Target, the cell filamentation protein Fic from Corynebacterium: MTPEQLLLVAREFCAQHKVTVTNFGALVAAASLSTAKMEGIAIHGNRVQAARAMRDLLVAYPALNAHNDAFATVCARVYMEIEDRLSLR

Starting design, an 89-residue minibinder: HMSEKEQARGFISLIRRRVKRLGSERLEDLVDEMEELLEEDDFEGAKEVAEEAMSEVKKMPKSDNTLRIRAFLRMFMSKLEEAIEEENQ

Co-folded model of the target and the binder:
């Protein structure tokens, strides 16, 4: 999941829950973590581990002024849904 | 290495699955039209129909399902914008 895709999730979440993004760096970090490679080696062994890492990062490093636990869960679930799509893998 | 059109097709699949859970005939018709226009390489037309689908979803009760549909519609439109830009280069 790219930083741009994660920002689109944030945009719709914020509209629905009437909250705001206060830390765009957290969104970039979470997106980077979901696809992270270190010199061609994937840091996460599978998509479930990457989704958990993204969720945990967004809980520890909040992107929004409120509802960060719910937001982190949504982001991880959207990530899993995108990764499970045959044509996107 | 998926093309922008192939990625857009992937988002249609994600959207259709969730739209079927809602049971909205109107949204299902709009998704069908988006797919038809995408396959005809009418990216501008597909984007216009996606905006109409967004308007329809926004009229519905807010839920996790409608949040994800809105996010995937935004991602679909973003991929169409990228495809249009590449045609213009």
């Amino acid at each position: 999941m790219t930083p741009e895709q994660l920002l689109l999730v944030a945009r719709e979440f914020c509209a629905q829950h009437k909250v705001t993004v206060t830390n765009f760096g957290a969104l970039v970090a979470a997106a980077s973590l979901s696809t992270a490679k270190m010199e061609g080696i994937a840091i996460h062994g599978n998509r479930v581990q990457a989704a958990r890492a993204m969720r945990d990062l967004l809980v520890a490093y909040p992107a929004l002024n409120a509802h960060n636990d719910a937001f982190a869960t949504v982001c991880a679930r959207v990530y899993m849904e995108i990764e499970d799509r045959l044509s996107l893998r | 290495h998926m093309s922008e059109k192939e990625q857009a097709r992937g988002f249609i699949s994600l959207i259709r699955r969730r739209v079927k859970r809602l049971g909205s005939e109107r949204l299902e018709d709009l998704v069908d039209e988006m797919e038809e226009l995408l396959e005809e390489d009418d990216f501008e037309g597909a984007k216009e129909v996606a905006e109409e689908a967004m308007s329809e979803v926004k009229k519905m009760p807010k839920s996790d399902n409608t949040l994800r549909i809105r996010a995937f519609l935004r991602m679909f439109m973003s991929k169409l914008e990228e495809a249009i830009e590449e045609e213009n280069q």

The site was largely helical. It combined the target's nonpolar L8, V9, F13, V74, V78, I82 and L86 with polar and charged residues, including E12, Q16, R77, E81 and R85. The binder faced it with helices 1 and 4 and nearby loops. All structures and binding effects were predicted, and nothing was measured.

## Round 1

The binder changes were S to D at position 13 and L to R at position 67. S13 had grazed target R85, and L67 had rested against target E12, F13 and V74. For binding, the pair was predicted to be highly detrimental. No reliable complex emerged, perhaps because arginine brought charge into a partly nonpolar patch.

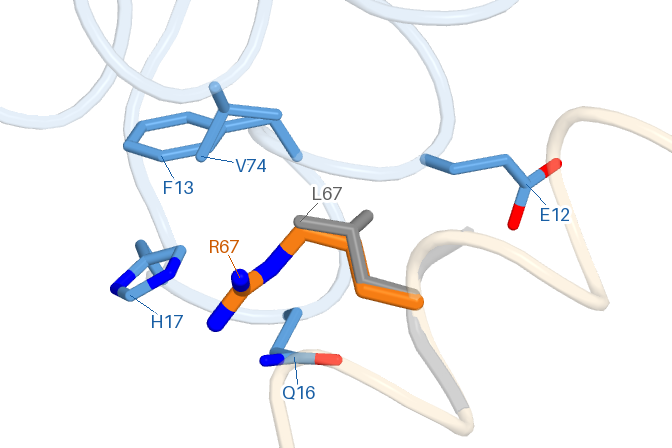
L to R at position 67, overlaid on the parent's pose near target E12, F13 and V74, with the old side chain gray, the new orange and target residues blue. Dashes in these pictures mark polar contacts in a single prediction; some don't hold up in repeat predictions, and the text doesn't count them.

## Round 2

M to L at position 2 accompanied R to M at position 68. M2 had touched target L88, while R68 had formed a salt bridge with target E81 but lain against the similarly charged R77. Adding these changes was expected to make binding tighter, and the variant became the parent. L2 met target L86, and M68 lay across target R77, V78 and E81. Trading charge repulsion for nonpolar contact plausibly helped, although neither change was tested alone.

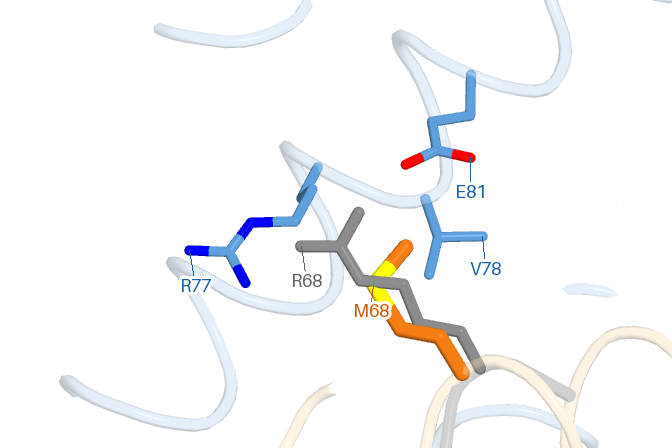
R to M at position 68, with target R77, V78 and E81.

## Round 3

R to Y at position 17 came with L to Y at position 67. R17 had sat near target R85, and L67 against target E12, F13 and V74. Together they greatly weakened the modelled interaction. The binder could not be placed reliably; tyrosine may have been too bulky at 67.

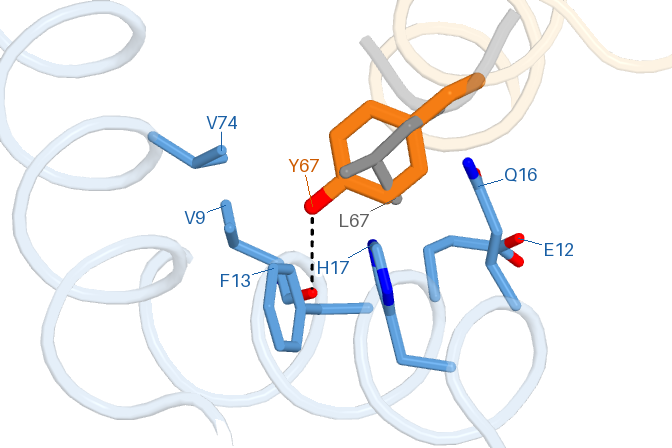
L to Y at position 67, with target E12, F13, Q16 and V74.

## Round 4

The changes were S to N at position 13, which skimmed target R85, and R to F at position 70, which formed a salt bridge with target E12. Against the parent, the variant lost heavily on predicted affinity. N13 made no lasting contact, and binder L67 shifted from target V74 to Q16. F70 still touched E12 but could not pair with its charge, a likely cost.

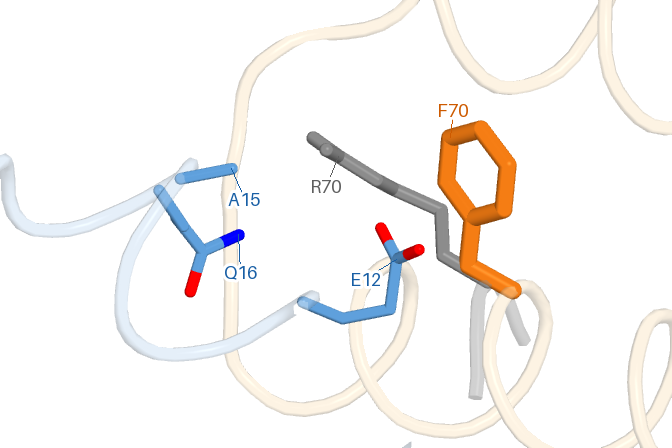
R to F at position 70, with target E12, A15 and Q16.

## Round 5

R to I at position 74 was combined with E to L at position 82. R74 had touched target L8 and paired with E12, close to R11; binder E82 had sat near target E4. The variant was computed to be a much weaker binder than the parent. I74 still touched L8 and E12, but L82 made no stable contact. Binder D64 lost its salt bridge to target R77, and binder A71 left target V9. The lost charge pairs probably outweighed any relief from repulsion.

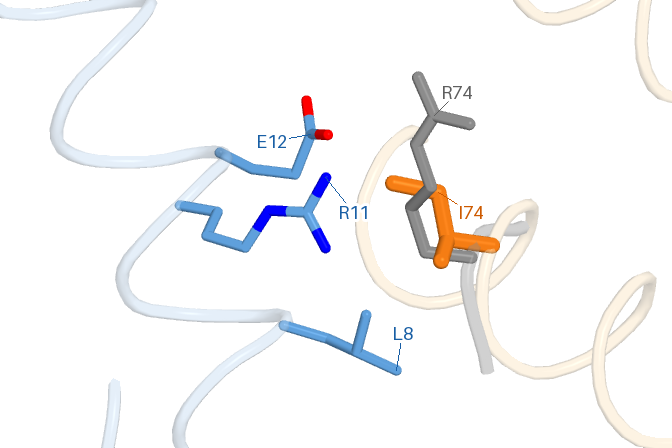
R to I at position 74, with target L8, R11 and E12.

## Round 6

D to L at position 64 joined M to Q at position 68. D64 had paired with target R77, and M68 had covered target R77, V78 and E81. With these changes, predicted affinity fell sharply. No dependable arrangement was found, possibly because both a charge partner and nonpolar cover for V78 were removed.

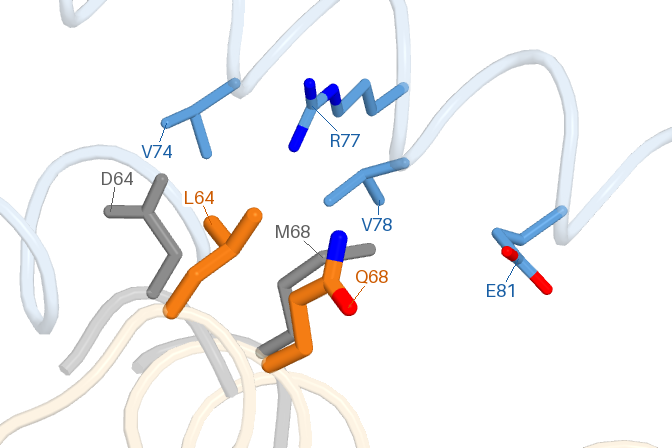
D to L at position 64 and M to Q at position 68, with target V74, R77, V78 and E81.

## Round 7

The changes were Q to Y at position 7 and F to L at position 11. Q7 had brushed target L86, and F11 had leaned on target I82 and L86. For binding, the pair was predicted to be severely detrimental. The complex was too uncertain to read, though leucine may have fitted this nonpolar surface less well than phenylalanine.

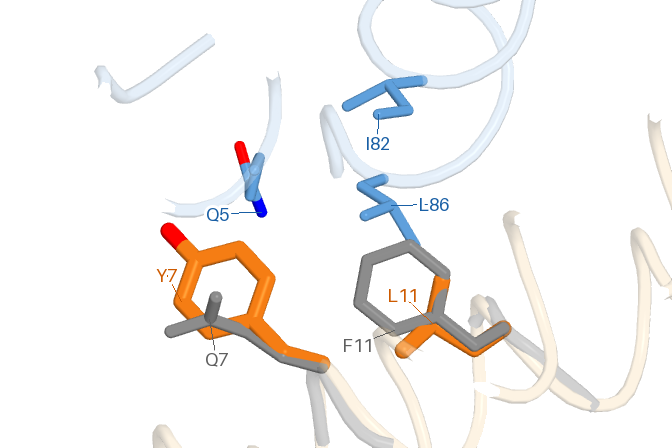
Q to Y at position 7 and F to L at position 11, overlaid on the parent's pose near target I82 and L86.

## Round 8

L to F was introduced at both positions 2 and 67. L2 had contacted target L86, and L67 target E12, F13 and V74. Adding the rings was expected to make binding weaker. F2 moved to target S87, and F67 added target V9 and Q16. However, binder K62 and S63 lost Q16, including a backbone hydrogen bond, and binder A71 lost V9. The ring at 67 apparently displaced its neighbours.

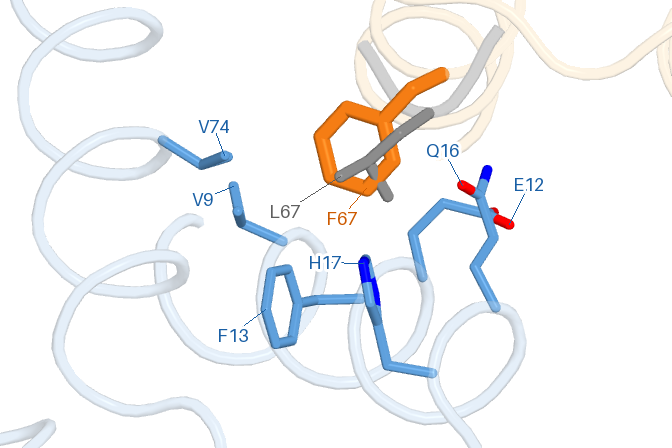
L to F at position 67, with target V9, E12, F13, Q16 and V74.

## Round 9

L to W at position 2 came with L to Q at position 14. L2 had touched target L86, and L14 target E81, I82 and R85. The combination weakened the modelled interaction. W2 reached target R89, Q14 only grazed E81 and R85, and binder F11 lost L86. Reduced nonpolar cover of I82 and L86 was a likely cause.

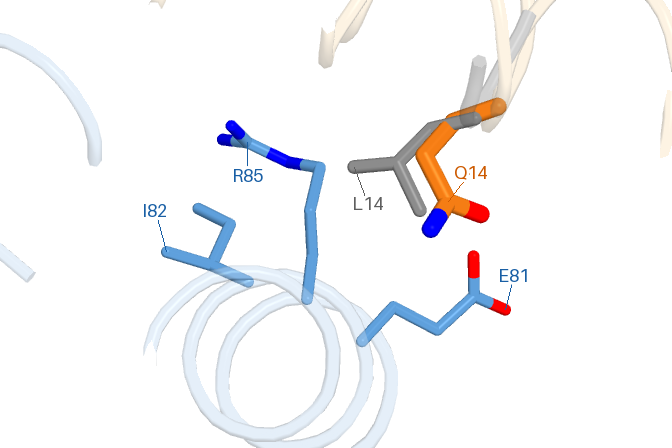
L to Q at position 14, with target E81, I82 and R85.

## Round 10

The changes were Q to W at position 7, which brushed target L86, and F to W at position 11, which contacted target I82 and L86. Against the parent, the variant lost by a wide margin on predicted affinity. Both tryptophans met L86, and W11 also touched target Q5 and I82. Binder L2 lost L86 and binder M75 lost I82, suggesting crowding.

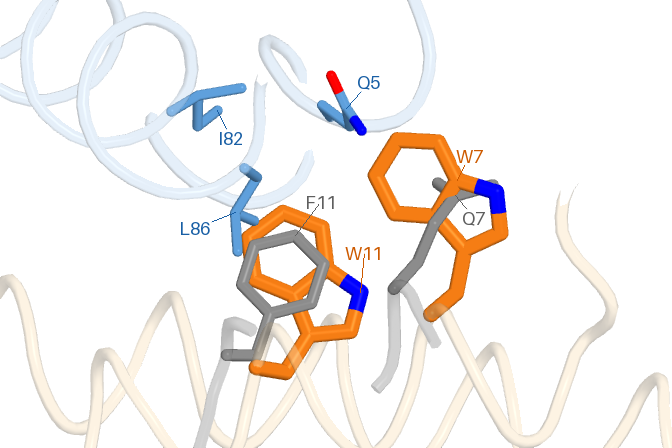
Q to W at position 7 and F to W at position 11, with target Q5, I82 and L86.

## Round 11

R to A at position 18 accompanied M to Y at position 75. R18 had formed a salt bridge with target E81, and M75 had nestled among target Q5, L8 and I82. The variant was computed to be a far weaker binder than the parent. No trustworthy complex resulted. Either the missing salt bridge or a rigid ring replacing flexible methionine could have been responsible.

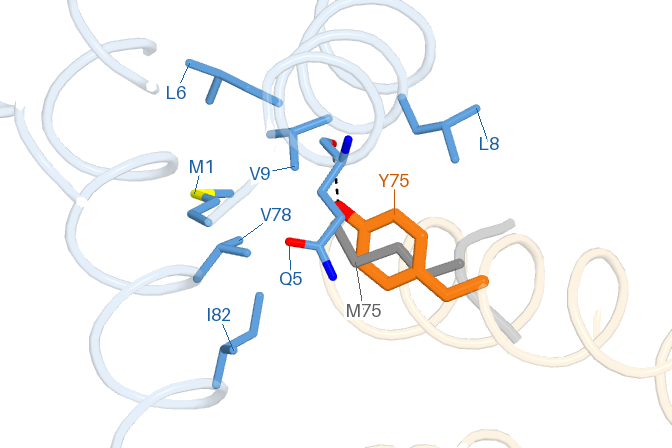
M to Y at position 75, with target Q5, L8, V9 and I82.

## Round 12

L to I at position 14 was paired with L to R at position 67. L14 had touched target E81, I82 and R85, and L67 target E12, F13 and V74. With these changes, predicted affinity dropped steeply. As in round 1, the binder's placement was unresolved, casting suspicion on the shared arginine.

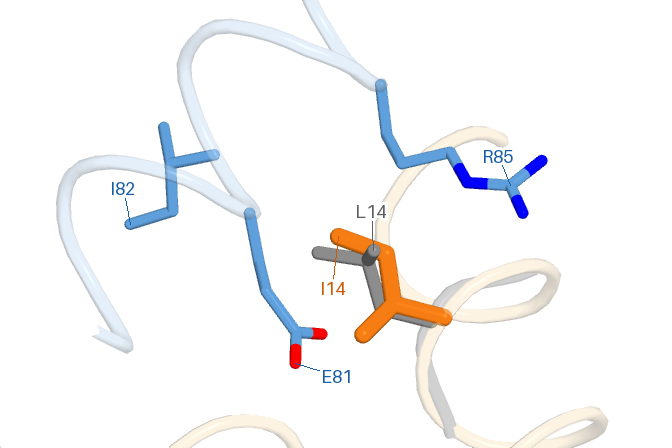
L to I at position 14, overlaid on the parent's pose near target E81, I82 and R85.

## Round 13

The changes were M to A at position 68 and R to M at position 74. M68 had covered target R77, V78 and E81, while R74 had touched target L8 and paired with E12. For binding, they were predicted to be strongly detrimental. A68 seemed too short to hold any contact, and uncharged M74 kept only L8. Binder L67 again traded target V74 for Q16.

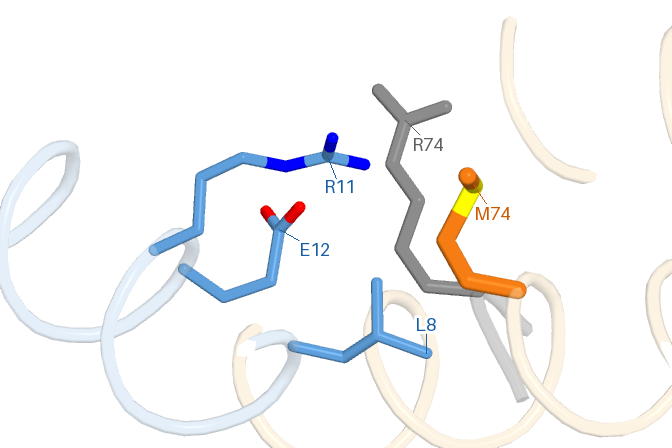
R to M at position 74, with target L8, R11 and E12.

## Round 14

F to S at position 11 came with F to M at position 72. F11 had rested on target I82 and L86, and F72 on target E81. Adding these changes was expected to make binding much weaker. M72 retained E81, but S11 made no persistent contact, so uncovering I82 and L86 seemed the likelier cause.

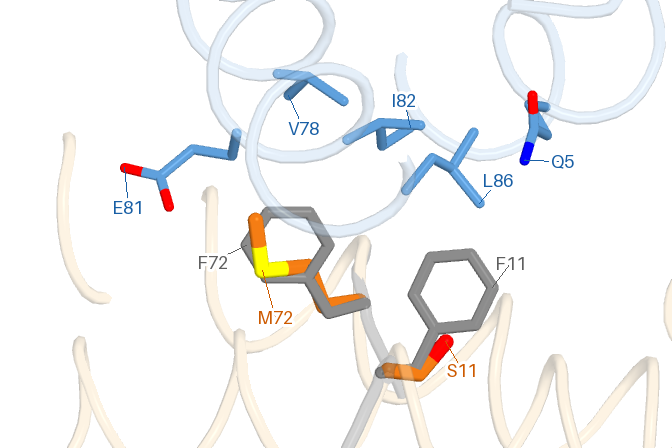
F to S at position 11 and F to M at position 72, with target E81, I82 and L86.

## Round 15

R to K at position 17 joined K to Y at position 62. R17 had sat near target R85, while K62 had touched target Q16 near the similarly charged K18. The pair left the modelled interaction essentially unchanged, and the parent was retained. K17 made no consistent contact, and Y62 kept Q16. Those repulsions apparently mattered little.

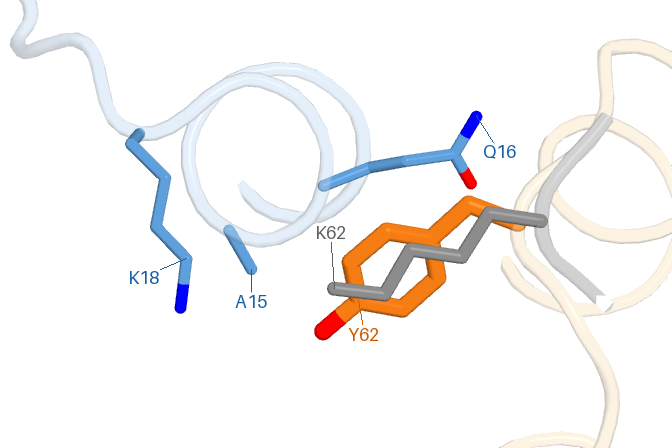
K to Y at position 62, with target A15, Q16 and K18.

## Round 16

The changes were F to D at position 11 and L to I at position 14. F11 had contacted target I82 and L86, and L14 target E81, I82 and R85. Against the parent, the variant lost on predicted affinity. D11 formed a salt bridge with R85, and binder L67 gained target Q16. Yet I14 and binder M75 lost I82, and binder L2 lost L86. The new charge pair seemingly could not replace that nonpolar contact.

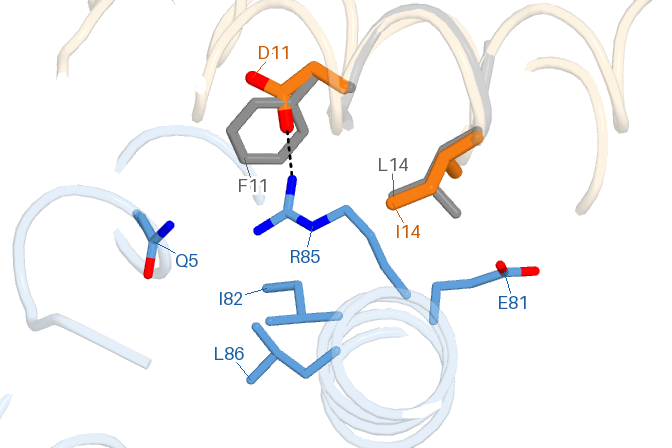
F to D at position 11 and L to I at position 14, with target E81, I82, R85 and L86.

## Round 17

L to E at position 14 accompanied R to L at position 17. L14 had lain against target E81, I82 and R85, with R17 near R85. The variant was computed to be a weaker binder than the parent. E14 paired with R85 but approached the negative E81, and L17 only skimmed R85. Binder F11 lost I82 and binder M68 lost E81. Repulsion and poorer cover of I82 probably outweighed the salt bridge.

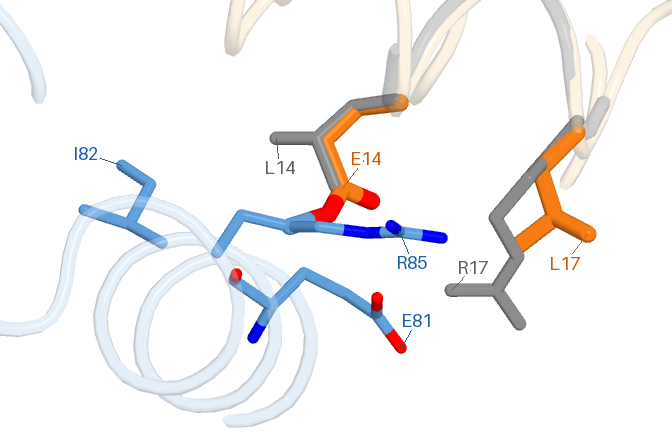
L to E at position 14 and R to L at position 17, with target E81, I82 and R85.

## Round 18

L to V at position 67 was combined with S to M at position 78. L67 had touched target E12, F13 and V74, and S78 had hydrogen-bonded to target E4. With these changes, predicted affinity rose, and both were kept. V67 met target F13 and Q16, and M78 reached target L8. Binder Q7, L14 and D64 gained target L88, L86 and V74, respectively, while binder L2 lost L86 and binder M68 lost E81. A compact residue at 67 and added nonpolar contact at 78 may have improved the fit, but their contributions were not separated.

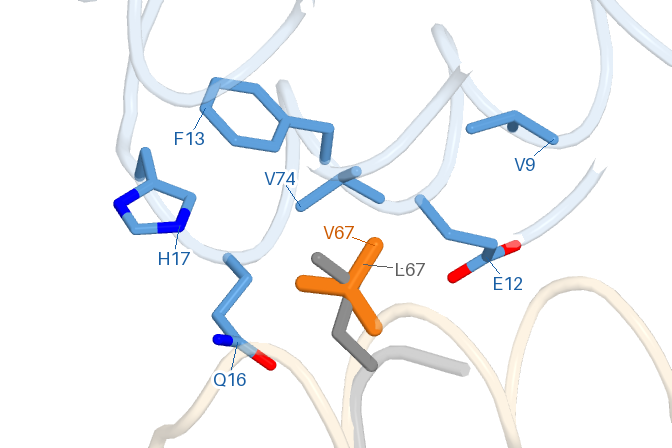
L to V at position 67, with target F13, Q16 and V74.

## What the predictions favored

The best design carried the changes from rounds 2 and 18: HLSEKEQARGFISLIRRRVKRLGSERLEDLVDEMEELLEEDDFEGAKEVAEEAMSEVKKMPKSDNTVMIRAFLRMFMMKLEEAIEEENQ

Its interface was modelled with confidence, and it was predicted to bind far better than the starting design.

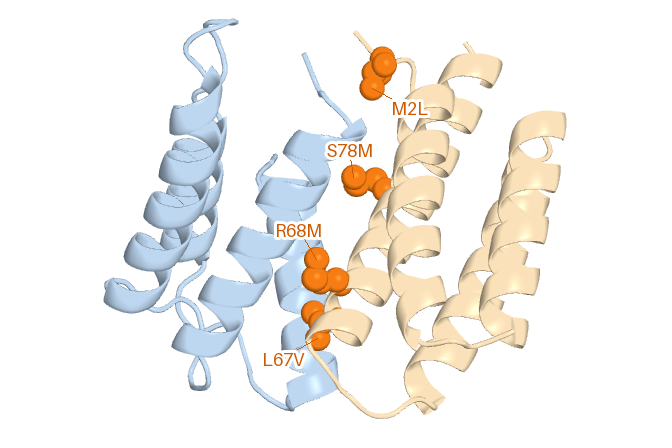
The final complex, with the target pale blue, the binder pale orange and side chains that differ from the start as orange spheres.

Because changes came in pairs, preferences at single positions remained inferences. The predictions favored nonpolar cover of target I82 and L86 by binder F11 and L14, supported by binder F72 and M75 on I82. They also favored flexible methionines at binder positions 68 and 78, against target V78 and L8, and a compact aliphatic residue at 67, beside target F13.

Around these, the favored design kept complementary charges: binder R70 and R74 for target E12, binder R18 for target E81, and binder D64 for target R77. Its S63 backbone and T66 hydrogen-bonded to target Q16, while positions 17 and 62 tolerated some change. The predictions argued against rings or arginine at 67, oversized residues at 7 and 11, polar replacements at 11, 14 or 68, and removing the salt bridges to target E12.